A nanobody against a viral rhodanese domain

The starting design was a 113-residue nanobody modelled with all three CDR loops against a rhodanese domain-containing protein from Organic Lake phycodnavirus 2. All structures and effects described here are model predictions, untested by experiment.

Target: MGNIYSSFPMIHFEDIYKENSVLINTLQEHEQGCLIHNTIPANQEIHIMNTYLKTNKKVRIIIYGKNYGDKSIIKKFNQLKKLGFSNVFIYFGGMFEWIMLQEIYGNDNFKTDGTTLDILQFK

Starting nanobody: QVQLVESGGGLVQPGRSLRLSCAASGYDGPIQFMAWYRQAPGKQRELVASILRFGGTDYADSVKGRFTISRDNGKNTVYLQMNSLKPEDTAVYYCNVIGPYYWGQGTQVTVSS

Folding the sequences together gives this model.
């Protein structure tokens, strides 16, 4: 019996910007209006990742989803690894954790591109 | 609010060169993807060249070997060096960025005798 987090290369919220990374998300279409700062919107991901696949499979990628229980990030991780990306990480806390940290510590510390009126949509 | 400001367009003779610039302002941090698109009258907008934050580039077949895309990450600025220009390169050239997602207003390039 292992912790699911110990099975994946994981990133904590303080580590999101410690190294140069491509930040992608598995949020649904209606959730794309508020993303962690510098995230590629989901509808542009295929275009960008196909170019990296041809030019730099070692690019550092961070995947996040809705919250800690969001299984879509595991699916995305496996897809990218199967395509040959070698440097892929997961931020399990996701948008819910990020927004709650933003409420506690302010916009400057936990920036987003866009805003949301319904913070709990990500719980 | 992010703004994209294109410059460097104009009227030139065939065989000459132009250098387009697009400066992104109002964004805190490096931009993930920068690109030039163009649209000639009556045609669909097409990708000309793109450059990734970490160095990967892509070019339309019609411009390979003549155009070079580059970027200055410190200034969040993308450039398009256009050599050996042809009349068929005549178009409005648009700057596009992703991560964040924005489009410029466009700059006219006219290649004519």
């Amino acid at each position: 019996m292992g912790n699911i987090y110990s099975s994946f290369p994981m990133i904590h919220f303080e580590d999101i910007y410690k190294e140069n990374s491509v930040l992608i998300n598995t949020l649904q279409e209606h959730e794309q209006g508020c993303l962690i700062h510098n995230t590629i919107p989901a509808n542009q991901e295929i275009h960008i990742m196909n170019t990296y696949l041809k030019t730099n499979k070692k690019v550092r990628i961070i995947i996040y989803g809705k919250n800690y229980g969001d299984k879509s990030i595991i699916k995305k991780f496996n897809q990218l690894k199967k395509l040959g990306f070698s440097n892929v990480f997961i931020y399990f806390g996701g948008m819910f954790e990020w927004i709650m940290l933003q409420e506690i510590y302010g916009n400057d510390n936990f920036k987003t591109d866009g805003t949301t009126l319904d913070i709990l949509q990500f719980k | 609010q992010v703004q994209l400001v294109e410059s460097g367009g104009g009227l030139v003779q065939p065989g000459r060169s132009l250098r387009l610039s697009c400066a992104a302002s109002g964004y805190d941090g490096p931009i993930q993807f920068m690109a030039w698109y163009r649209q000639a009258p009556g045609k669909q907008r097409e990708l000309v060249a793109s450059i990734l934050r970490f160095g990967g580039t892509d070019y339309a077949d019609s411009v390979k070997g003549r155009f070079t895309i580059s970027r200055d990450n410190g200034k969040n600025t993308v450039y398009l060096q256009m050599n050996s220009l042809k009349p068929e390169d005549t178009a409005v050239y648009y700057c596009n960025v992703i991560g964040p997602y924005y489009w410029g207003q466009g700059t006219q390039v006219t290649v004519s005798s």

Numbering runs sequentially along each chain and follows no antibody scheme. In CDR1, Tyr27, Asp28, Pro30 and Gln32 hydrogen-bonded to the target's loop residues Ser21, His37 and Asn38. The binder's Phe33, Leu52, Ile98 and Tyr101 lay along a helical stretch of the target, from Gln44 to Tyr52, while Arg53 and Phe54 of CDR2 reached the target's Asn20.

For the first mutant, p.Leu52Phe + p.Phe54Asp + p.Tyr101Gly, we'd expect much weaker binding than for the starting design. The binder's Leu52 had rested on target Thr51 and Tyr52, its Phe54 on a patch including Val22 and Val59, and its Tyr101 on Gln44. With all three altered, no reliable pose emerged, and no single swap could be blamed. The start remained the working design.

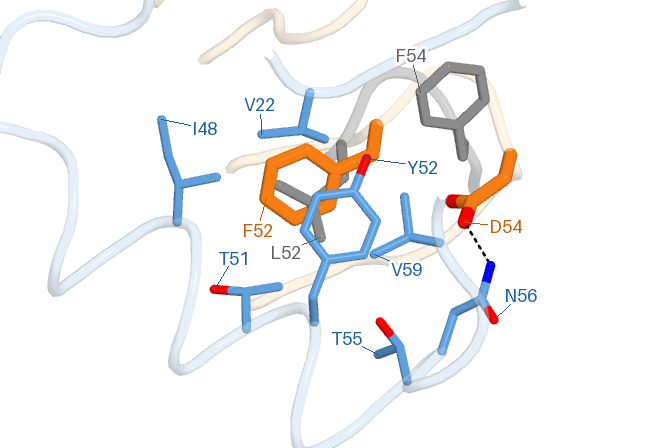
The p.Leu52Phe and p.Phe54Asp swaps near target Val22, Thr51 and Tyr52, with old side chains gray, new ones orange and target residues blue. Each close-up shows one of several predicted models, with close polar atoms joined by dashes; the text goes by what most predictions agree on, which may be fewer bonds.

The p.Tyr27Lys mutant was predicted to bind less tightly than the working design. Tyrosine had lain against the target's His37 and Asn38 and hydrogen-bonded to the latter. The mutant could not be placed with confidence, perhaps because flexible lysine lacks that flat, hydroxyl-tipped ring.

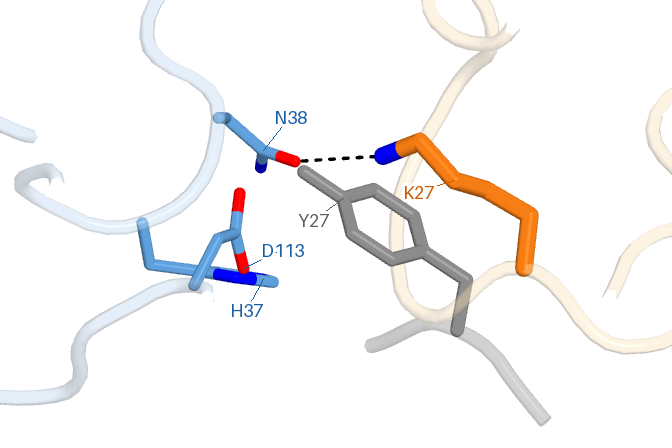
The p.Tyr27Lys swap beside target His37, Asn38 and Asp113.

The modelled complex suggested that p.Pro30Asn + p.Gly99Pro greatly tightened binding. Asn30 kept the backbone hydrogen bond to target Asn38 and added a bond to Asn20. In CDR3, Gly99 had only grazed the target, whereas Pro99 settled against Asn38, Thr39 and Ile40, and may also have stiffened its own loop. The binder's Gln32 gained contacts with target Val22 and Tyr52, although a few others were lost nearby. Either swap could have contributed, and both entered the working design.

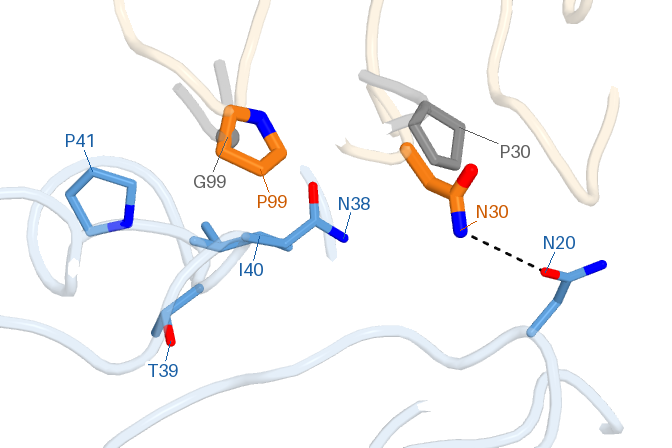
The p.Pro30Asn and p.Gly99Pro swaps near target Asn20, Asn38, Thr39 and Ile40.

For p.Pro99Arg, we'd expect far weaker binding than for the new working design. Proline's snug fit on target residues 38 to 40 gave way to an uncertain pose. A site that had accepted glycine and proline probably had little room for a long, charged side chain.

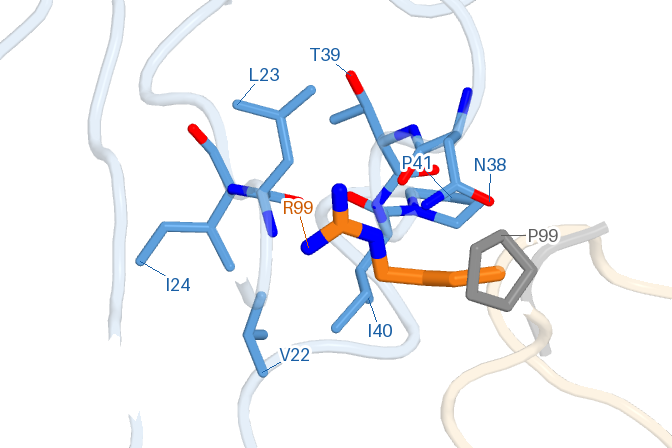
The p.Pro99Arg mutant laid onto the earlier pose, near target Asn38, Thr39 and Ile40.

The p.Gln32Leu complex was computed to hold together much less tightly. Glutamine had hydrogen-bonded to the target's Ser21 backbone and Tyr52 while touching Val22. Leucine touched Val22 and Ile40 but could make neither bond, and the binder's Tyr27 and Phe54 also lost contacts. Despite its greasy surroundings, this position seemed to need a polar tip.

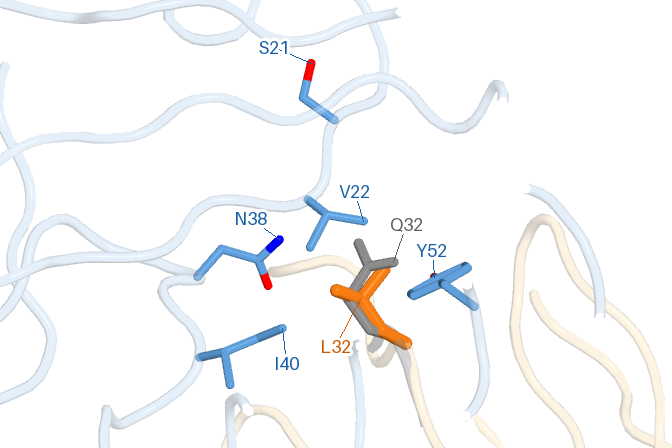
The p.Gln32Leu swap among target Ser21, Val22, Ile40 and Tyr52.

Modelling suggested that p.Leu52Phe, this time alone, sharply loosened binding. Leucine had fitted against target Thr51 and Tyr52, but phenylalanine yielded no dependable pose, plausibly because its ring was too bulky. This swap might therefore have been enough to explain the first mutant's result.

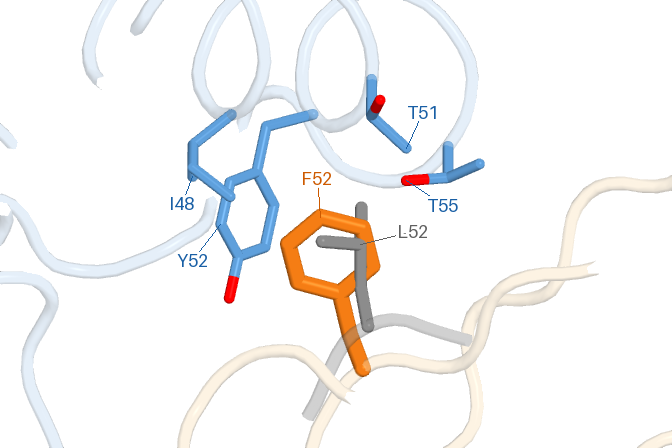
The p.Leu52Phe swap facing target Ile48, Thr51, Tyr52 and Thr55.

For p.Tyr27Arg + p.Tyr101Leu, we'd expect binding far below the working design's. Arg27 found no lasting partner in place of target His37 and Asn38, and Leu101 only brushed Gln44. The binder's Asn30 lost its hydrogen bonds too, and new contacts with target Ile48 and Asp113 evidently did not compensate. The swaps could not be separated, though the result echoed that for lysine at 27.

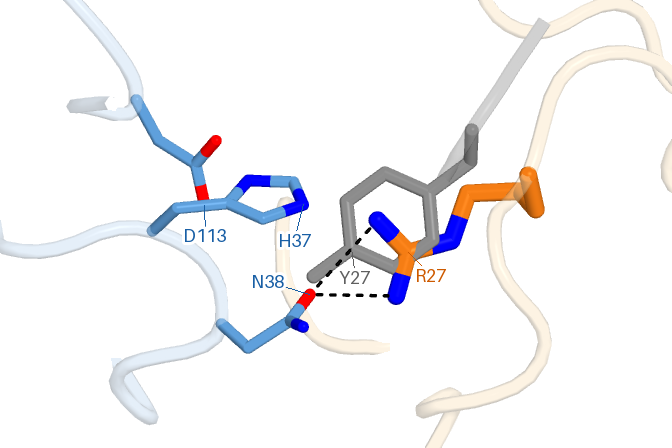
The p.Tyr27Arg swap beside target His37, Asn38 and Asp113.

The p.Gln32Met + p.Tyr101Asp mutant was predicted to bind less tightly. Asp101 stayed against target Gln44 and added a hydrogen bond to it. Met32, however, traded glutamine's contacts with Ser21, Val22 and Tyr52 for packing on Ile40, and the binder's Tyr27 lost its packing on His37 and Asn38. This again fitted a need for hydrogen bonding at 32, while leaving aspartate's own effect unknown.

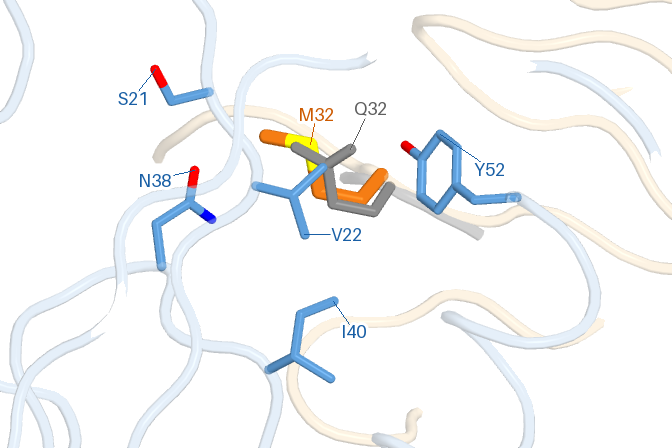
The p.Gln32Met swap among target Ser21, Val22, Ile40 and Tyr52.

The model indicated that p.Leu52Pro + p.Phe54Asp + p.Pro99Gly loosened binding considerably. The binder's Pro52 still touched target Thr51 and Tyr52. Its Asp54 kept the backbone bonds to Tyr52 and Asn56 and bonded to Asn20, but gave up the ring's packing, while Gly99 scarcely reached residues 38 to 40. Contacts also shifted in CDR1, so the cause was not isolated.

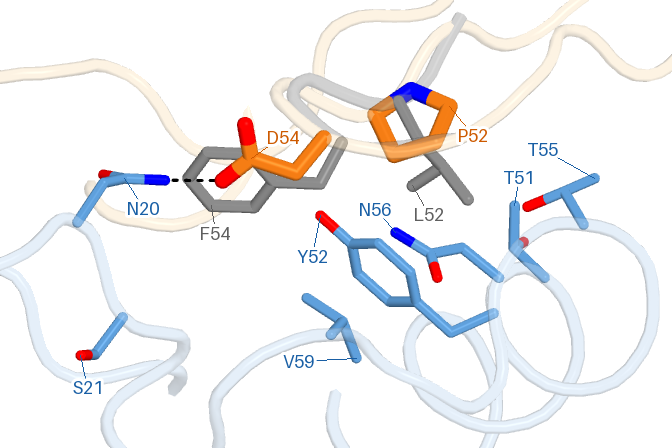
The p.Leu52Pro and p.Phe54Asp swaps near target Asn20, Thr51, Tyr52 and Asn56.

For p.Leu52Val, we'd expect stronger binding than for the working design. Valine met the same target residues as leucine, Thr51 and Tyr52. Elsewhere, the binder's Tyr27 gained hydrogen bonds to Asp113 and the Asn38 backbone, and Arg53 bonded to Asn20 as Asn30 let go of it. The shorter side chain may have let the loops seat differently, though its own contacts did not explain the gain. Val52 was carried forward.

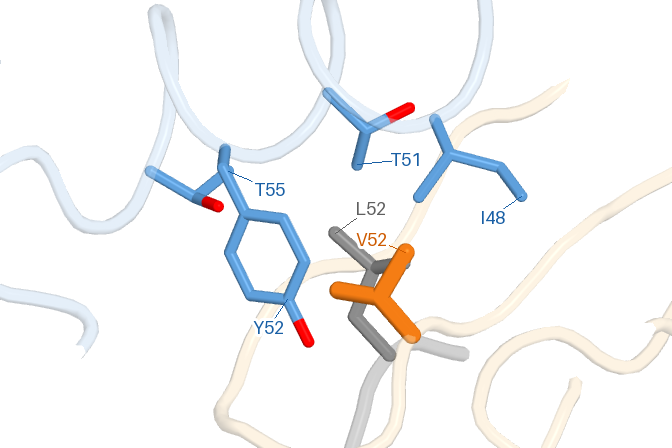
The p.Leu52Val swap facing target Ile48, Thr51, Tyr52 and Thr55.

The p.Ile98His mutant was predicted to bind much less tightly. Isoleucine had packed against target Gln44 and Ile48. Histidine lay on His47 and Ile48 instead, and the binder's Tyr27 lost its hold on His37 and Asn38. A flat, polar ring probably suited this hydrophobic spot poorly and shifted the binder.

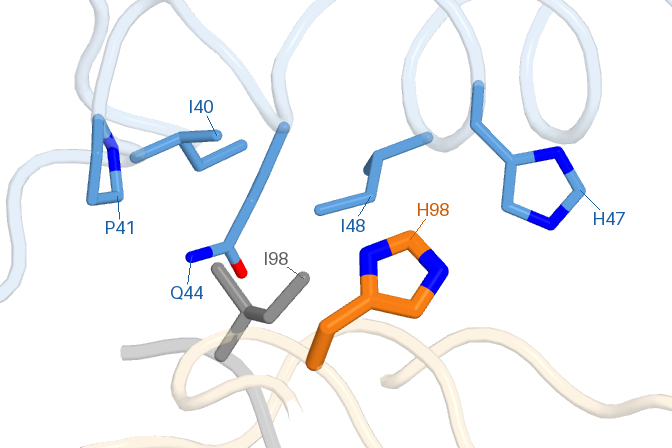
The p.Ile98His swap near target Ile40, Gln44, His47 and Ile48.

The modelled complex suggested that p.Asp28Asn + p.Arg53Tyr + p.Phe54Asn tightened binding. Asn28 kept the backbone bond to target His37 but lost the salt bridge to Lys111. Tyr53 lay against Asn20, where arginine had hydrogen-bonded, and the binder's Asn54 gave up nearly all of phenylalanine's packing. Meanwhile, its Asn30 and Gln32 both gained bonds to Asn20, which may have offset those losses. All three swaps joined the working design, with the credit unassigned.

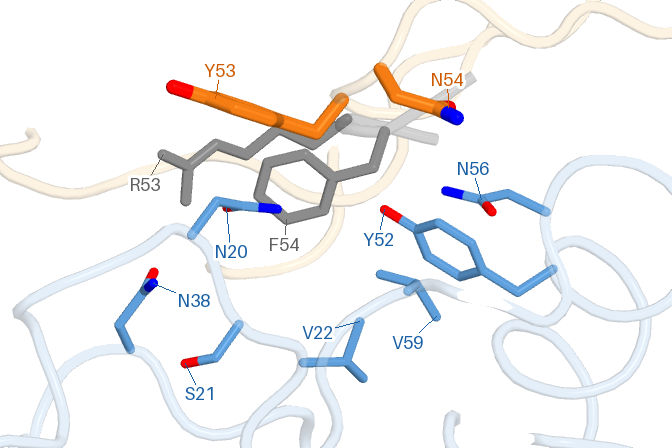
The p.Arg53Tyr and p.Phe54Asn swaps near target Asn20, Val22, Tyr52 and Asn56.

For p.Val52Gly, we'd expect much weaker binding. Valine had leaned on the target's Tyr52, and without it the pose became unreliable. Taken with the phenylalanine result, this implied a site that needed filling but had limited room, though glycine's flexibility could also have mattered.

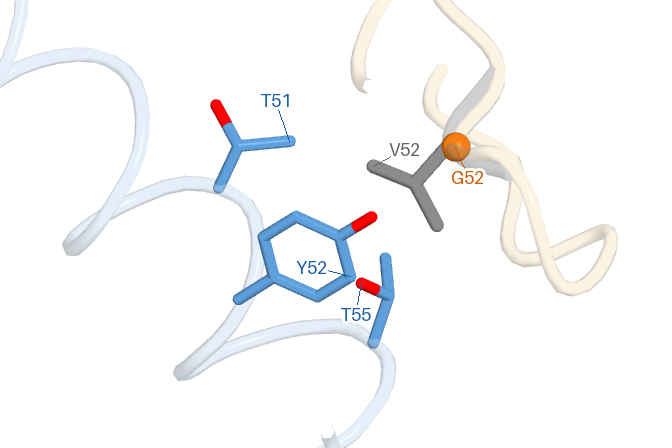
The p.Val52Gly mutant laid onto the earlier pose, near target Thr51, Tyr52 and Thr55.

The p.Asn30Pro + p.Tyr101Lys complex was computed to be far less tightly bound. Lys101 still lay on target Gln44, but Pro30 merely touched Asn20, without asparagine's bonds to Asn20 and Asn38. The binder's Tyr27 also lost its contacts with His37 and Asn38. A disturbed CDR1 was a plausible cause, although lysine could have contributed.

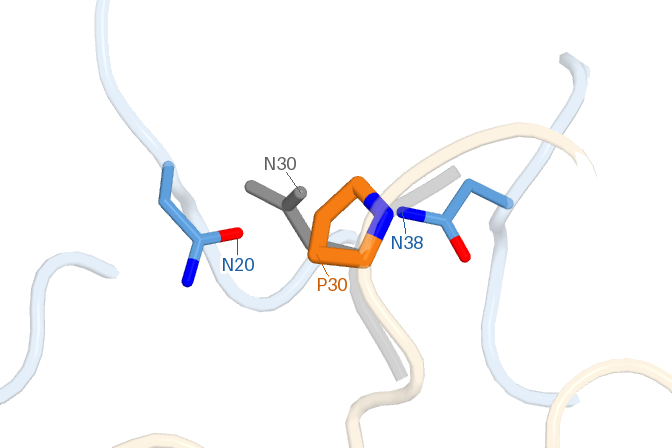
The p.Asn30Pro swap beside target Asn20 and Asn38.

Modelling suggested that p.Tyr53Trp left binding essentially unchanged. Tryptophan rested on target Asn20 as tyrosine had, though without the backbone bond to Tyr52. Either ring apparently covered this spot adequately, and the working design kept tyrosine.

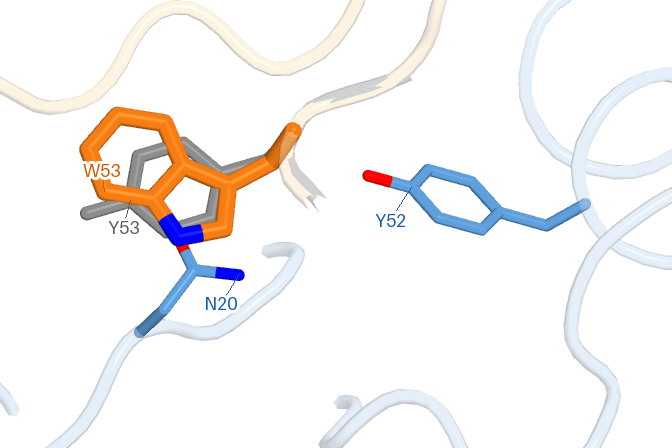
The p.Tyr53Trp swap beside target Asn20 and Tyr52.

For p.Asn30Phe + p.Ile98Ala, we'd expect far weaker binding than for the working design. Phenylalanine lacked the amide that had bonded to target Asn20, and alanine was probably too short to replace isoleucine against Ile40, Gln44 and Ile48. No trustworthy pose emerged, and either swap could have been responsible.

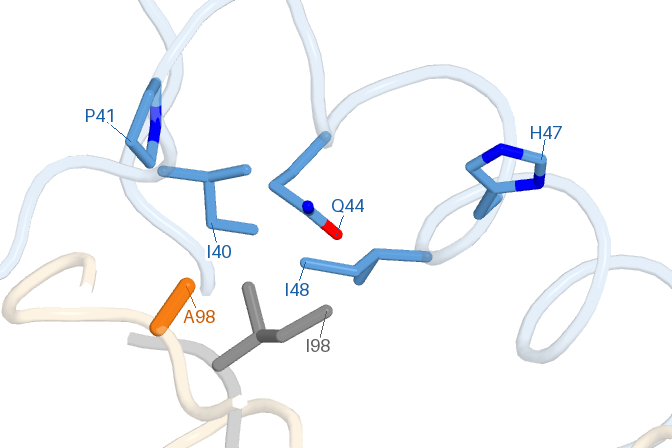
The p.Ile98Ala swap near target Ile40, Gln44 and Ile48.

The best design overall thus carried p.Asp28Asn + p.Pro30Asn + p.Leu52Val + p.Arg53Tyr + p.Phe54Asn + p.Gly99Pro. It had a confidently modelled interface and was predicted to bind much more tightly than the start.

Final nanobody: QVQLVESGGGLVQPGRSLRLSCAASGYNGNIQFMAWYRQAPGKQRELVASIVYNGGTDYADSVKGRFTISRDNGKNTVYLQMNSLKPEDTAVYYCNVIPPYYWGQGTQVTVSS

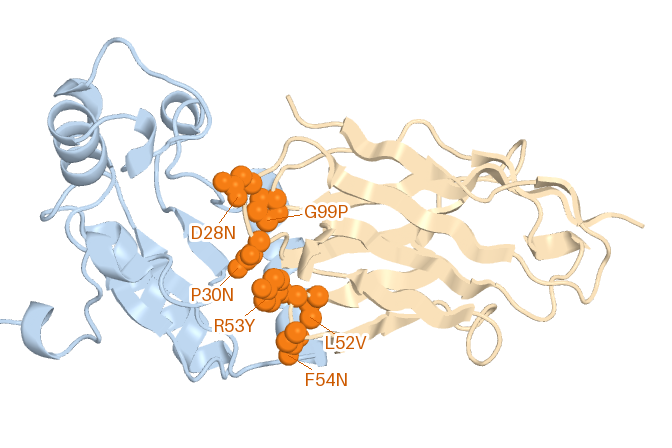
The whole final complex, with the target pale blue, the binder pale orange and side chains that differ from the start as orange spheres.

Against the target's loops, the predictions favored neutral hydrogen-bonding side chains: Tyr27 at His37 and Asn38, Gln32 between Asn20, Ser21 and Tyr52, and probably Asn30 at Asn20. Along the helical face and beside it, they favored well-fitted hydrophobic ones: the binder's Val52 on target Tyr52, Ile98 on Ile40, Gln44 and Ile48, and Pro99 on residues 38 to 40. The binder's Phe33 also packed on the helix, and its Asp58 formed a salt bridge with target Lys54, but neither was varied.

Binder position 53 accepted tyrosine or tryptophan, and neither the ring at 54 nor the charge at 28 appeared essential. Tyr101 stayed on target Gln44, although its worth was never isolated. The predictions argued against long positive side chains at binder positions 27 and 99, a purely hydrophobic one at 32, histidine at 98, and either phenylalanine or glycine at 52.